The binder covered an arginine-rich surface of a YlxR domain-containing protein from Micrococcaceae, made up of strands near the target's amino terminus, a helical stretch and neighboring loops. Every structure and outcome described here was computed, and none was measured.

Target sequence: MSSQHQPQRTCIGCRESTDQDQLLRWVVEGTGSWAVPDPSRCKSGRGAWLHPTPVCAARAVKRRAFRRAFRAPVDDSQVKSALAALGVPPPGGSTDSTVKRESGSEI

Starting binder sequence: PLEEIYEIFKKAMKYRKDFIEKELREIKKEEEEDEPLITEEELEQDVINDLLYDFYDEYKDLVSGEEYNENYSEYWELAKKAYKEVIQ

Here is the predicted structure of the unmutated complex.
């Protein structure tokens, strides 16, 4: 019933458009201008959005997508390791997904 | 509102003109060697994505989130039109 007003964003890795809550925000920090993840969306400044998957991260790094997203030099050398360290959160908004099969319990 | 939005997109794309021209030169240079990292169409998509990101973030008073999502395809086509005008 409730419509989700998450803006459409396009993943900088695969170029597919989806709801913002399906993507991980990245920002640029530090004097080296490196890309860092912002999973809580608390960091200030411009962000870029990327599927939190190894495939999209690898594609973005290989094709220098962070540089284009920020229109500036960006150090993306830590993106794959930073993503791995986060454990890749699931998509936001689980529906009816206390998905335990325990309902087949005892009846 | 689409007319006003299109004017915003033209200004935003003109702001990106030097960046776009630089990236196109890199793609053409890479085409002479073998295959570029991205195509010209992929560059267009990346630039449109960048513009729409800023538009959503900066113009919430002009266009609500619901309007933005309902009209996403139309905004994409307007941004594409603005892109084509810049690279002519």
């Amino acid at each position: 019933m409730s419509s989700q007003h998450q803006p459409q964003r396009t993943c900088i890795g695969c170029r597919e458009s989806t709801d913002q809550d399906q993507l991980l925000r990245w920002v640029v920090e530090g004097t080296g201008s490196w890309a860092v993840p912002d999973p809580s969306r608390c960091k200030s400044g411009r962000g870029a959005w990327l599927h939190p998957t190894p495939v999209c991260a690898a594609r973005a790094v290989k094709r220098r997508a962070f540089r284009r997203a920020f229109r500036a030099p960006v150090d993306d050398s830590q993106v794959k390791s930073a993503l791995a360290a986060l454990g890749v959160p699931p998509p936001g908004g689980s529906t009816d997904s206390t998905v335990k099969r325990e309902s087949g319990s005892e009846i | 509102p689409l007319e006003e939005i299109y004017e915003i997109f033209k200004k935003a794309m003109k702001y990106r003109k030097d960046f776009i021209e630089k990236e196109l030169r890199e793609i053409k240079k890479e085409e002479e060697e073998d295959e570029p990292l991205i195509t010209e169409e992929e560059l267009e998509q990346d630039v449109i994505n960048d513009l729409l990101y800023d538009f959503y973030d900066e113009y919430k008073d002009l266009v609500s989130g619901e309007e933005y999502n309902e009209n996403y395809s139309e905004y994409w086509e307007l941004a594409k039109k603005a892109y084509k005008e810049v690279i002519q």

The binder's second helix presented acidic side chains to the target's arginines. Its first helix and the following loop added packing, while its third helix lay against the target's amino-terminal segment. Each candidate was made from, and compared with, the working design, meaning the best sequence so far.

## Candidate 1

D46V, D50T and Y68F were tried together, and predicted binding dropped sharply. Binder Asp46 had formed salt bridges with target Arg15 and Arg68, and binder Asp50 with target Arg46 and Arg71, whereas binder Tyr68 only grazed the surface. The variant could not be placed reliably. Losing two negative charges was a plausible cause, though no change was isolated.

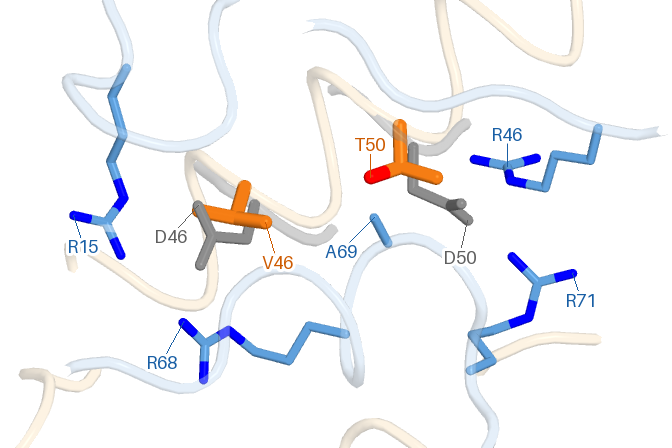
D46V and D50T are laid onto the earlier pose, with old side chains gray, new ones orange, and target residues including Arg15, Arg46, Arg68 and Arg71 blue. These views use one predicted model apiece and draw its polar contacts as dashes; only those that persist from model to model count as bonds in the text.

## Candidate 2

The predicted effect of I38F, E42D and L43F on binding was strongly detrimental. Binder Ile38 had rested against target Arg63 and Arg68, binder Glu42 had paired with target Arg15 and Arg63, and binder Leu43 had made little contact. No dependable complex emerged. The rings may have crowded the site, or the shorter acid may have fallen short of its partners.

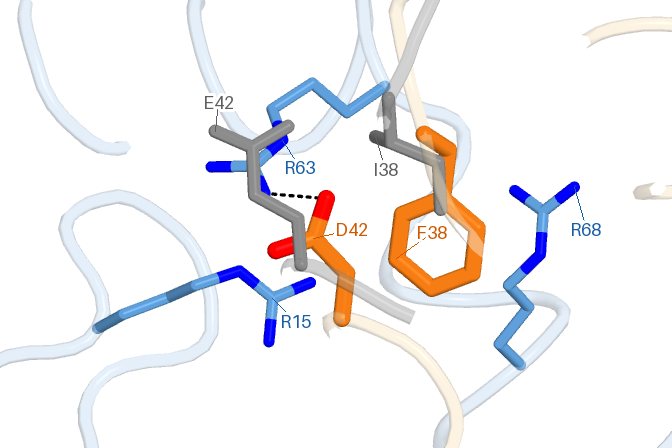
E42D and I38F are shown with target Arg15, Arg63 and Arg68.

## Candidate 3

In the Y56I variant, modelled recognition of the target was poorer. Isoleucine still lay against target Pro7, as tyrosine had, while binder Asn49 shifted its hydrogen bond from the backbone of target Thr10 to the side chain. Aromatic rings stack well on proline, so a branched side chain may have fitted less snugly.

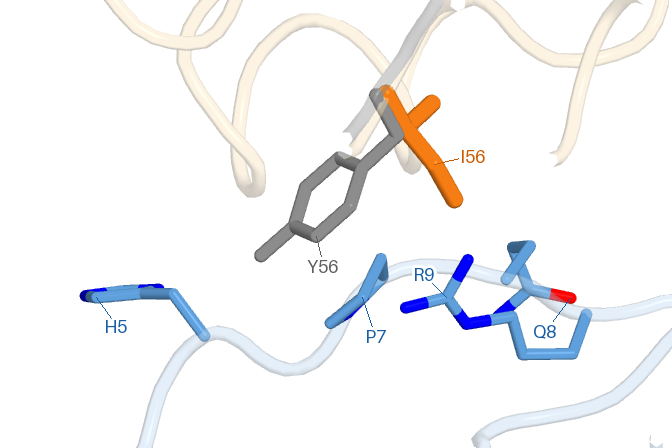
Y56I is shown with target His5, Pro7, Gln8 and Arg9.

## Candidate 4

When I38W, Q45Y and N69T were tried, computed binding fell steeply. Binder Gln45 had leaned on target Arg15, and binder Asn69 had hydrogen-bonded to the backbone of target Gln6 and Gln8. The new arrangement was uncertain, but threonine may have lacked the reach for those bonds, and the large rings at binder positions 38 and 45 may have been hard to accommodate.

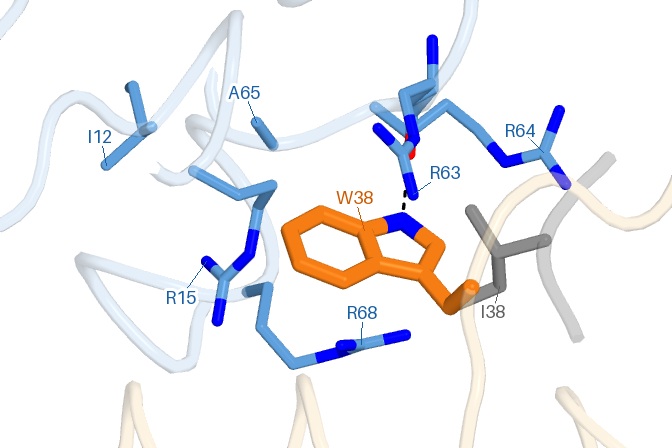
I38W is shown with target Arg15, Arg63, Arg64 and Arg68.

## Candidate 5

Y56M, E66K and Y72R had a detrimental effect on predicted binding. Binder Tyr56 had covered target Pro7, and binder Tyr72 had touched target Gln8 and hydrogen-bonded to Thr10. Binder Glu66 had no consistent partner. The variant had no trustworthy placement, although adding positive charge near so basic a target could have contributed.

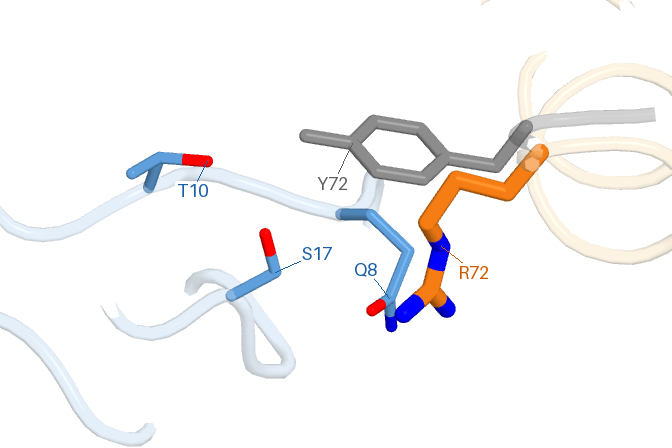
Y72R is laid onto the earlier pose beside target Gln8, Thr10 and Ser17.

## Candidate 6

In the variant with Q45L, Y53M and Y72R, predicted recognition was better. Binder Leu45 kept the contact with target Arg15. Binder Tyr53 had touched target Arg9, Arg46, Gly47 and Trp49, and methionine retained only Arg9. Binder Arg72 hydrogen-bonded to target Ser17 as well as Thr10.

Elsewhere, binder Asp57 gained a salt bridge with target Arg9 and binder Glu66 a hydrogen bond to target His5, while binder Glu42 lost its bridge to target Arg63. The new polar contacts may have outweighed the losses, but no single change could be credited. All three entered the working design.

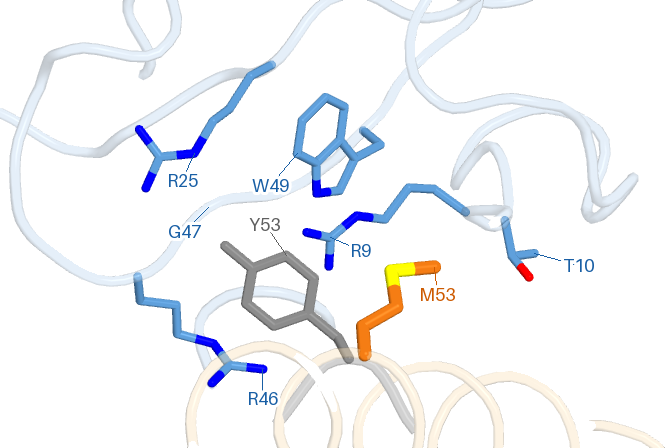
Y53M is shown with target Arg9, Arg46, Gly47 and Trp49.

## Candidate 7

N49Q was tried, and modelled binding dropped greatly. Glutamine still touched target Thr10 but lost the hydrogen bond that asparagine had made to it. Binder Arg72 also lost its bonds to target Thr10 and Ser17. One extra methylene group apparently upset a closely spaced polar network.

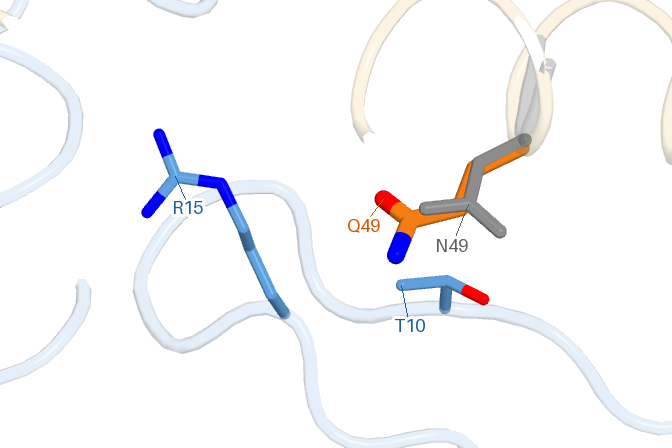
N49Q is shown with target Thr10 and Arg15.

## Candidate 8

The computed effect of F19V, E42G and E66N on binding was severely detrimental. Binder Phe19 had lain across target Arg68 and Arg71, binder Glu42 had paired with target Arg15, and binder Glu66 had bonded to target His5. No reliable complex was obtained. All three side chains shrank, probably giving up contact, and glycine may also have loosened the second helix.

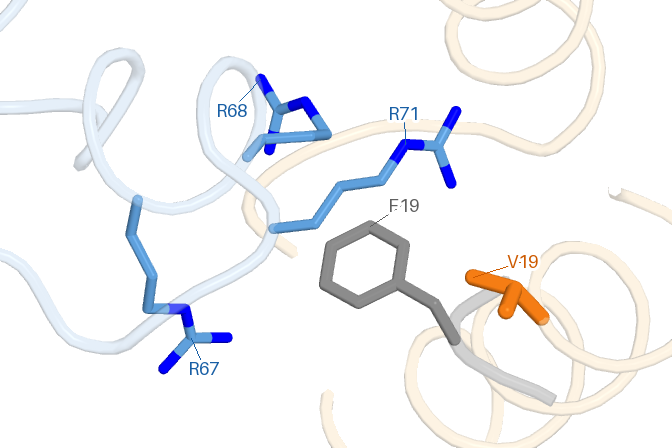
F19V is shown with target Arg67, Arg68 and Arg71.

## Candidate 9

In the L37D variant, predicted recognition was much poorer. Leucine in the binder's loop had rested on target Arg64, and aspartate kept that contact and added a salt bridge. Binder Asn69 lost its packing against target Gln8. These contacts did not explain so large a decline, though burying a charge in place of leucine may have been costly.

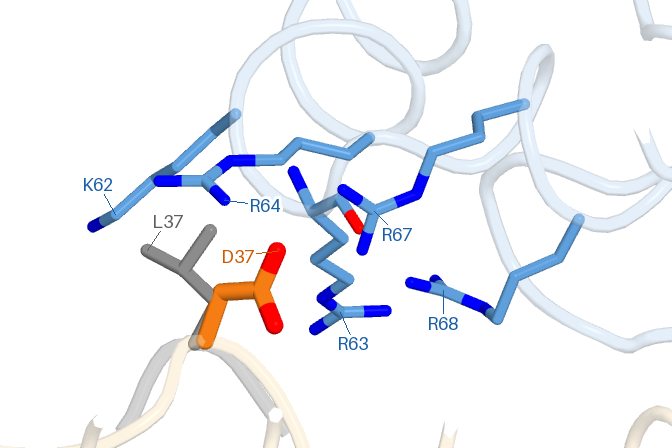
L37D is shown with target Arg63, Arg64 and their neighbors.

## Candidate 10

When F19Y was tried, computed binding dropped. Tyrosine stayed against target Arg71 but no longer reached Arg68, and binder Glu66 lost contact with target His5. The added hydroxyl may have nudged the ring from a position where it served both arginines.

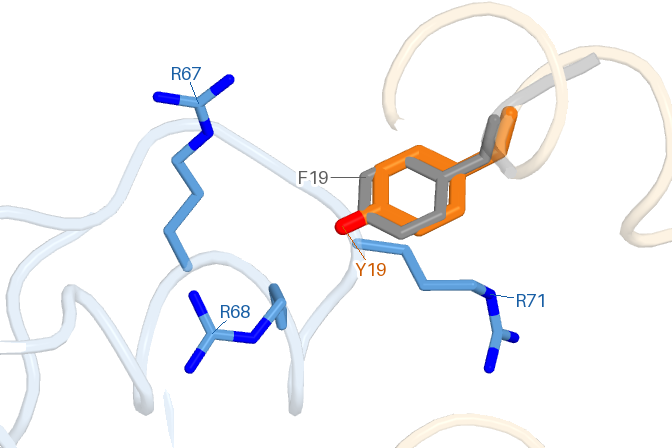
F19Y is shown with target Arg67, Arg68 and Arg71.

## Candidate 11

The effect of I38F, D46E and D54G on modelled binding was highly unfavorable. Binder Asp54 had bridged target Arg46 and Arg71, which glycine could not do. The other changes enlarged binder Ile38 and Asp46, both partners of target Arg68. With the variant's position unresolved, lost charge could not be separated from crowding.

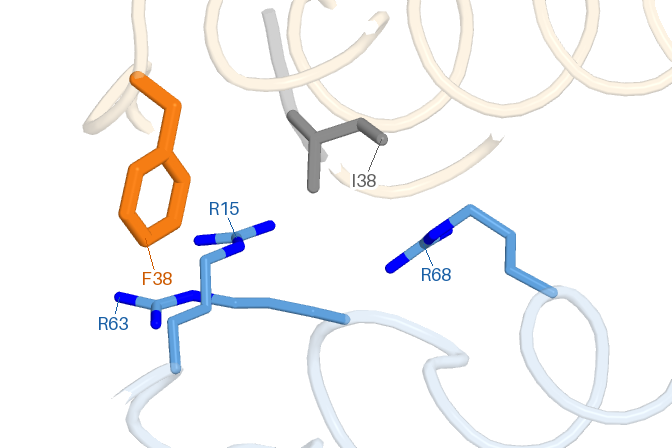
I38F is laid onto the earlier pose beside target Arg15, Arg63 and Arg68.

## Candidate 12

With D50W, D54W and Y68L, predicted recognition was far poorer. Both binder aspartates had paired with target Arg46 and Arg71, and binder Tyr68 had by then been resting on target Pro7. No convincing complex appeared. Two tryptophans probably added awkward bulk while leaving those arginines without acidic partners.

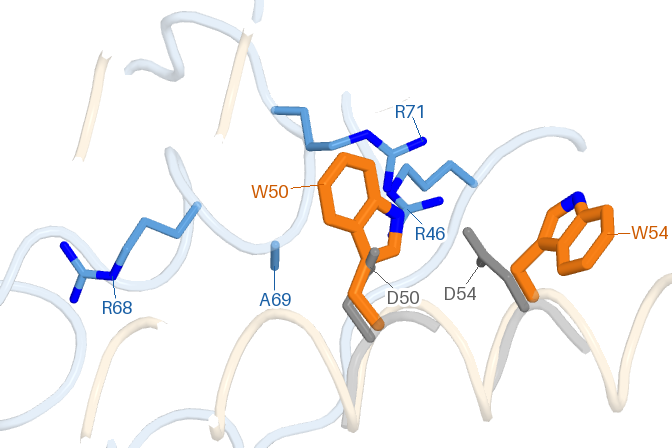
D50W and D54W are laid onto the earlier pose beside target Arg46, Arg68 and Arg71.

## Candidate 13

D46A was tried alone, and computed binding fell sharply. Alanine removed the carboxylate that had bridged target Arg15 and Arg68, and the binder could no longer be positioned with confidence. This pointed to binder Asp46 as an anchor, whose replacement may also have hurt candidates 1 and 11.

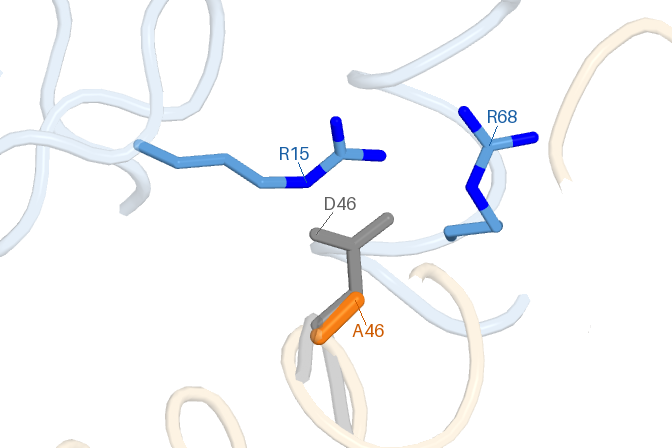
D46A is laid onto the earlier pose beside target Arg15 and Arg68.

## Candidate 14

The predicted effect of D54E on binding was detrimental. Glutamate preserved the salt bridges to target Arg46 and Arg71, but binder Glu66 lost its bond to target His5, and binder Asn69 its packing against target Gln8. The longer acid may have shifted the binder at the expense of its third helix.

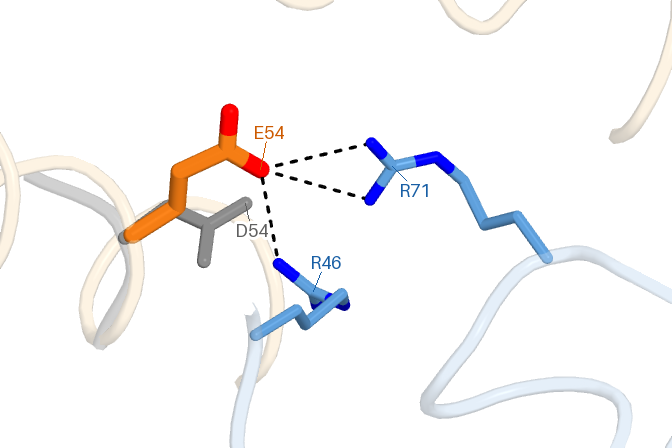
D54E is shown with target Arg46 and Arg71.

## Candidate 15

In the Y68F variant, modelled recognition was better. Tyrosine had rested on target Pro7, whereas phenylalanine only brushed Pro7 and Gln8. Binder Arg72, however, gained a hydrogen bond to the backbone of target Gln8, so removing the hydroxyl may have let the third helix settle differently. Y68F joined the working design, and its result suggested that the aspartate changes had been the trouble in candidate 1.

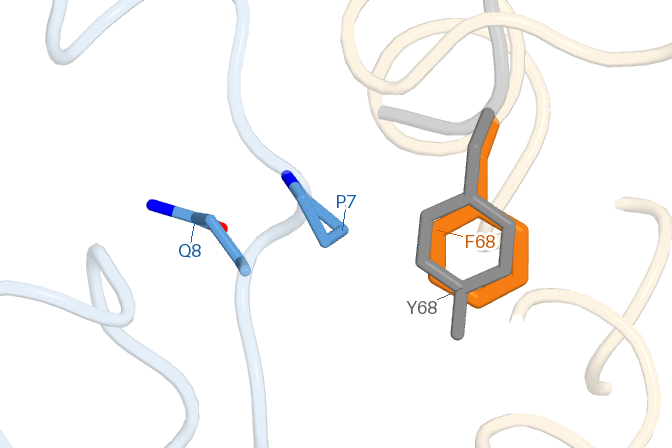
Y68F is shown with target Pro7 and Gln8.

## Candidate 16

E23Q, D50A and M53E were tried together, and predicted binding rose. Binder Glu53 kept methionine's packing against target Arg9, adding a salt bridge to it and a hydrogen bond to the backbone of target Thr10. Binder Gln23 gave up the bridge to target Arg67, which binder Glu26 took over. Binder Ala50 made no lasting contact, leaving target Arg46 and Arg71 to binder Asp54.

The new bonds plausibly outweighed the loss of two acids whose partners were otherwise served, although the contributions were not separated. All three changes were carried forward.

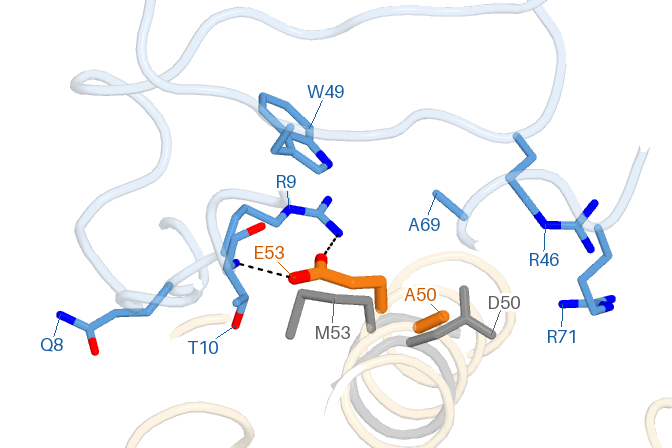
M53E and D50A are shown with target Arg9, Thr10, Arg46 and Arg71.

## The final design

Candidate 16 was the best overall, combining E23Q, Q45L, D50A, Y53E, Y68F and Y72R relative to the start. Its predicted binding was far better than the starting binder's, and its interface was modelled with confidence.

Final binder sequence: PLEEIYEIFKKAMKYRKDFIEKQLREIKKEEEEDEPLITEEELELDVINALLEDFYDEYKDLVSGEEFNENRSEYWELAKKAYKEVIQ

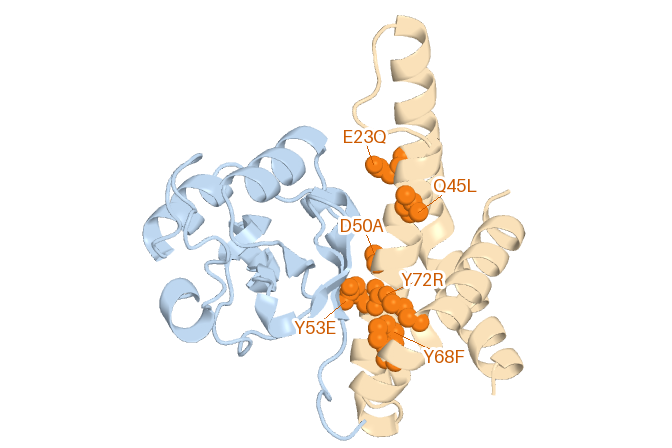
The final complex is shown with the target pale blue, the binder pale orange and side chains that differ from the start as orange spheres.

The predictions favored well-placed acids along the binder's second helix: Asp46 between target Arg15 and Arg68, Glu42 beside target Arg15, Asp54 at target Arg46 and Arg71, and Glu53 and Asp57 at target Arg9. Around these, they favored nonpolar packing from binder Phe19, Leu37 and Ile38 against the target's arginines, and the rings of binder Tyr56 and Phe68 against target Pro7. Binder Asn49, Asn69 and Arg72 supplied polar side chains along the target's amino-terminal segment. Single changes supported the choices at binder positions 19, 37, 46, 49, 54, 56 and 68, while the rest relied on grouped changes or contacts alone.

The predictions argued against removing binder Asp46, lengthening Asn49 or Asp54, adding a hydroxyl to Phe19, or trading Tyr56 for isoleucine, and less directly against aromatic bulk at position 38. Negative charge was favored only in the right places: the binder could spare its acids at positions 23 and 50 when Glu53 came in, yet an acid in place of Leu37 was strongly disfavored despite forming a salt bridge.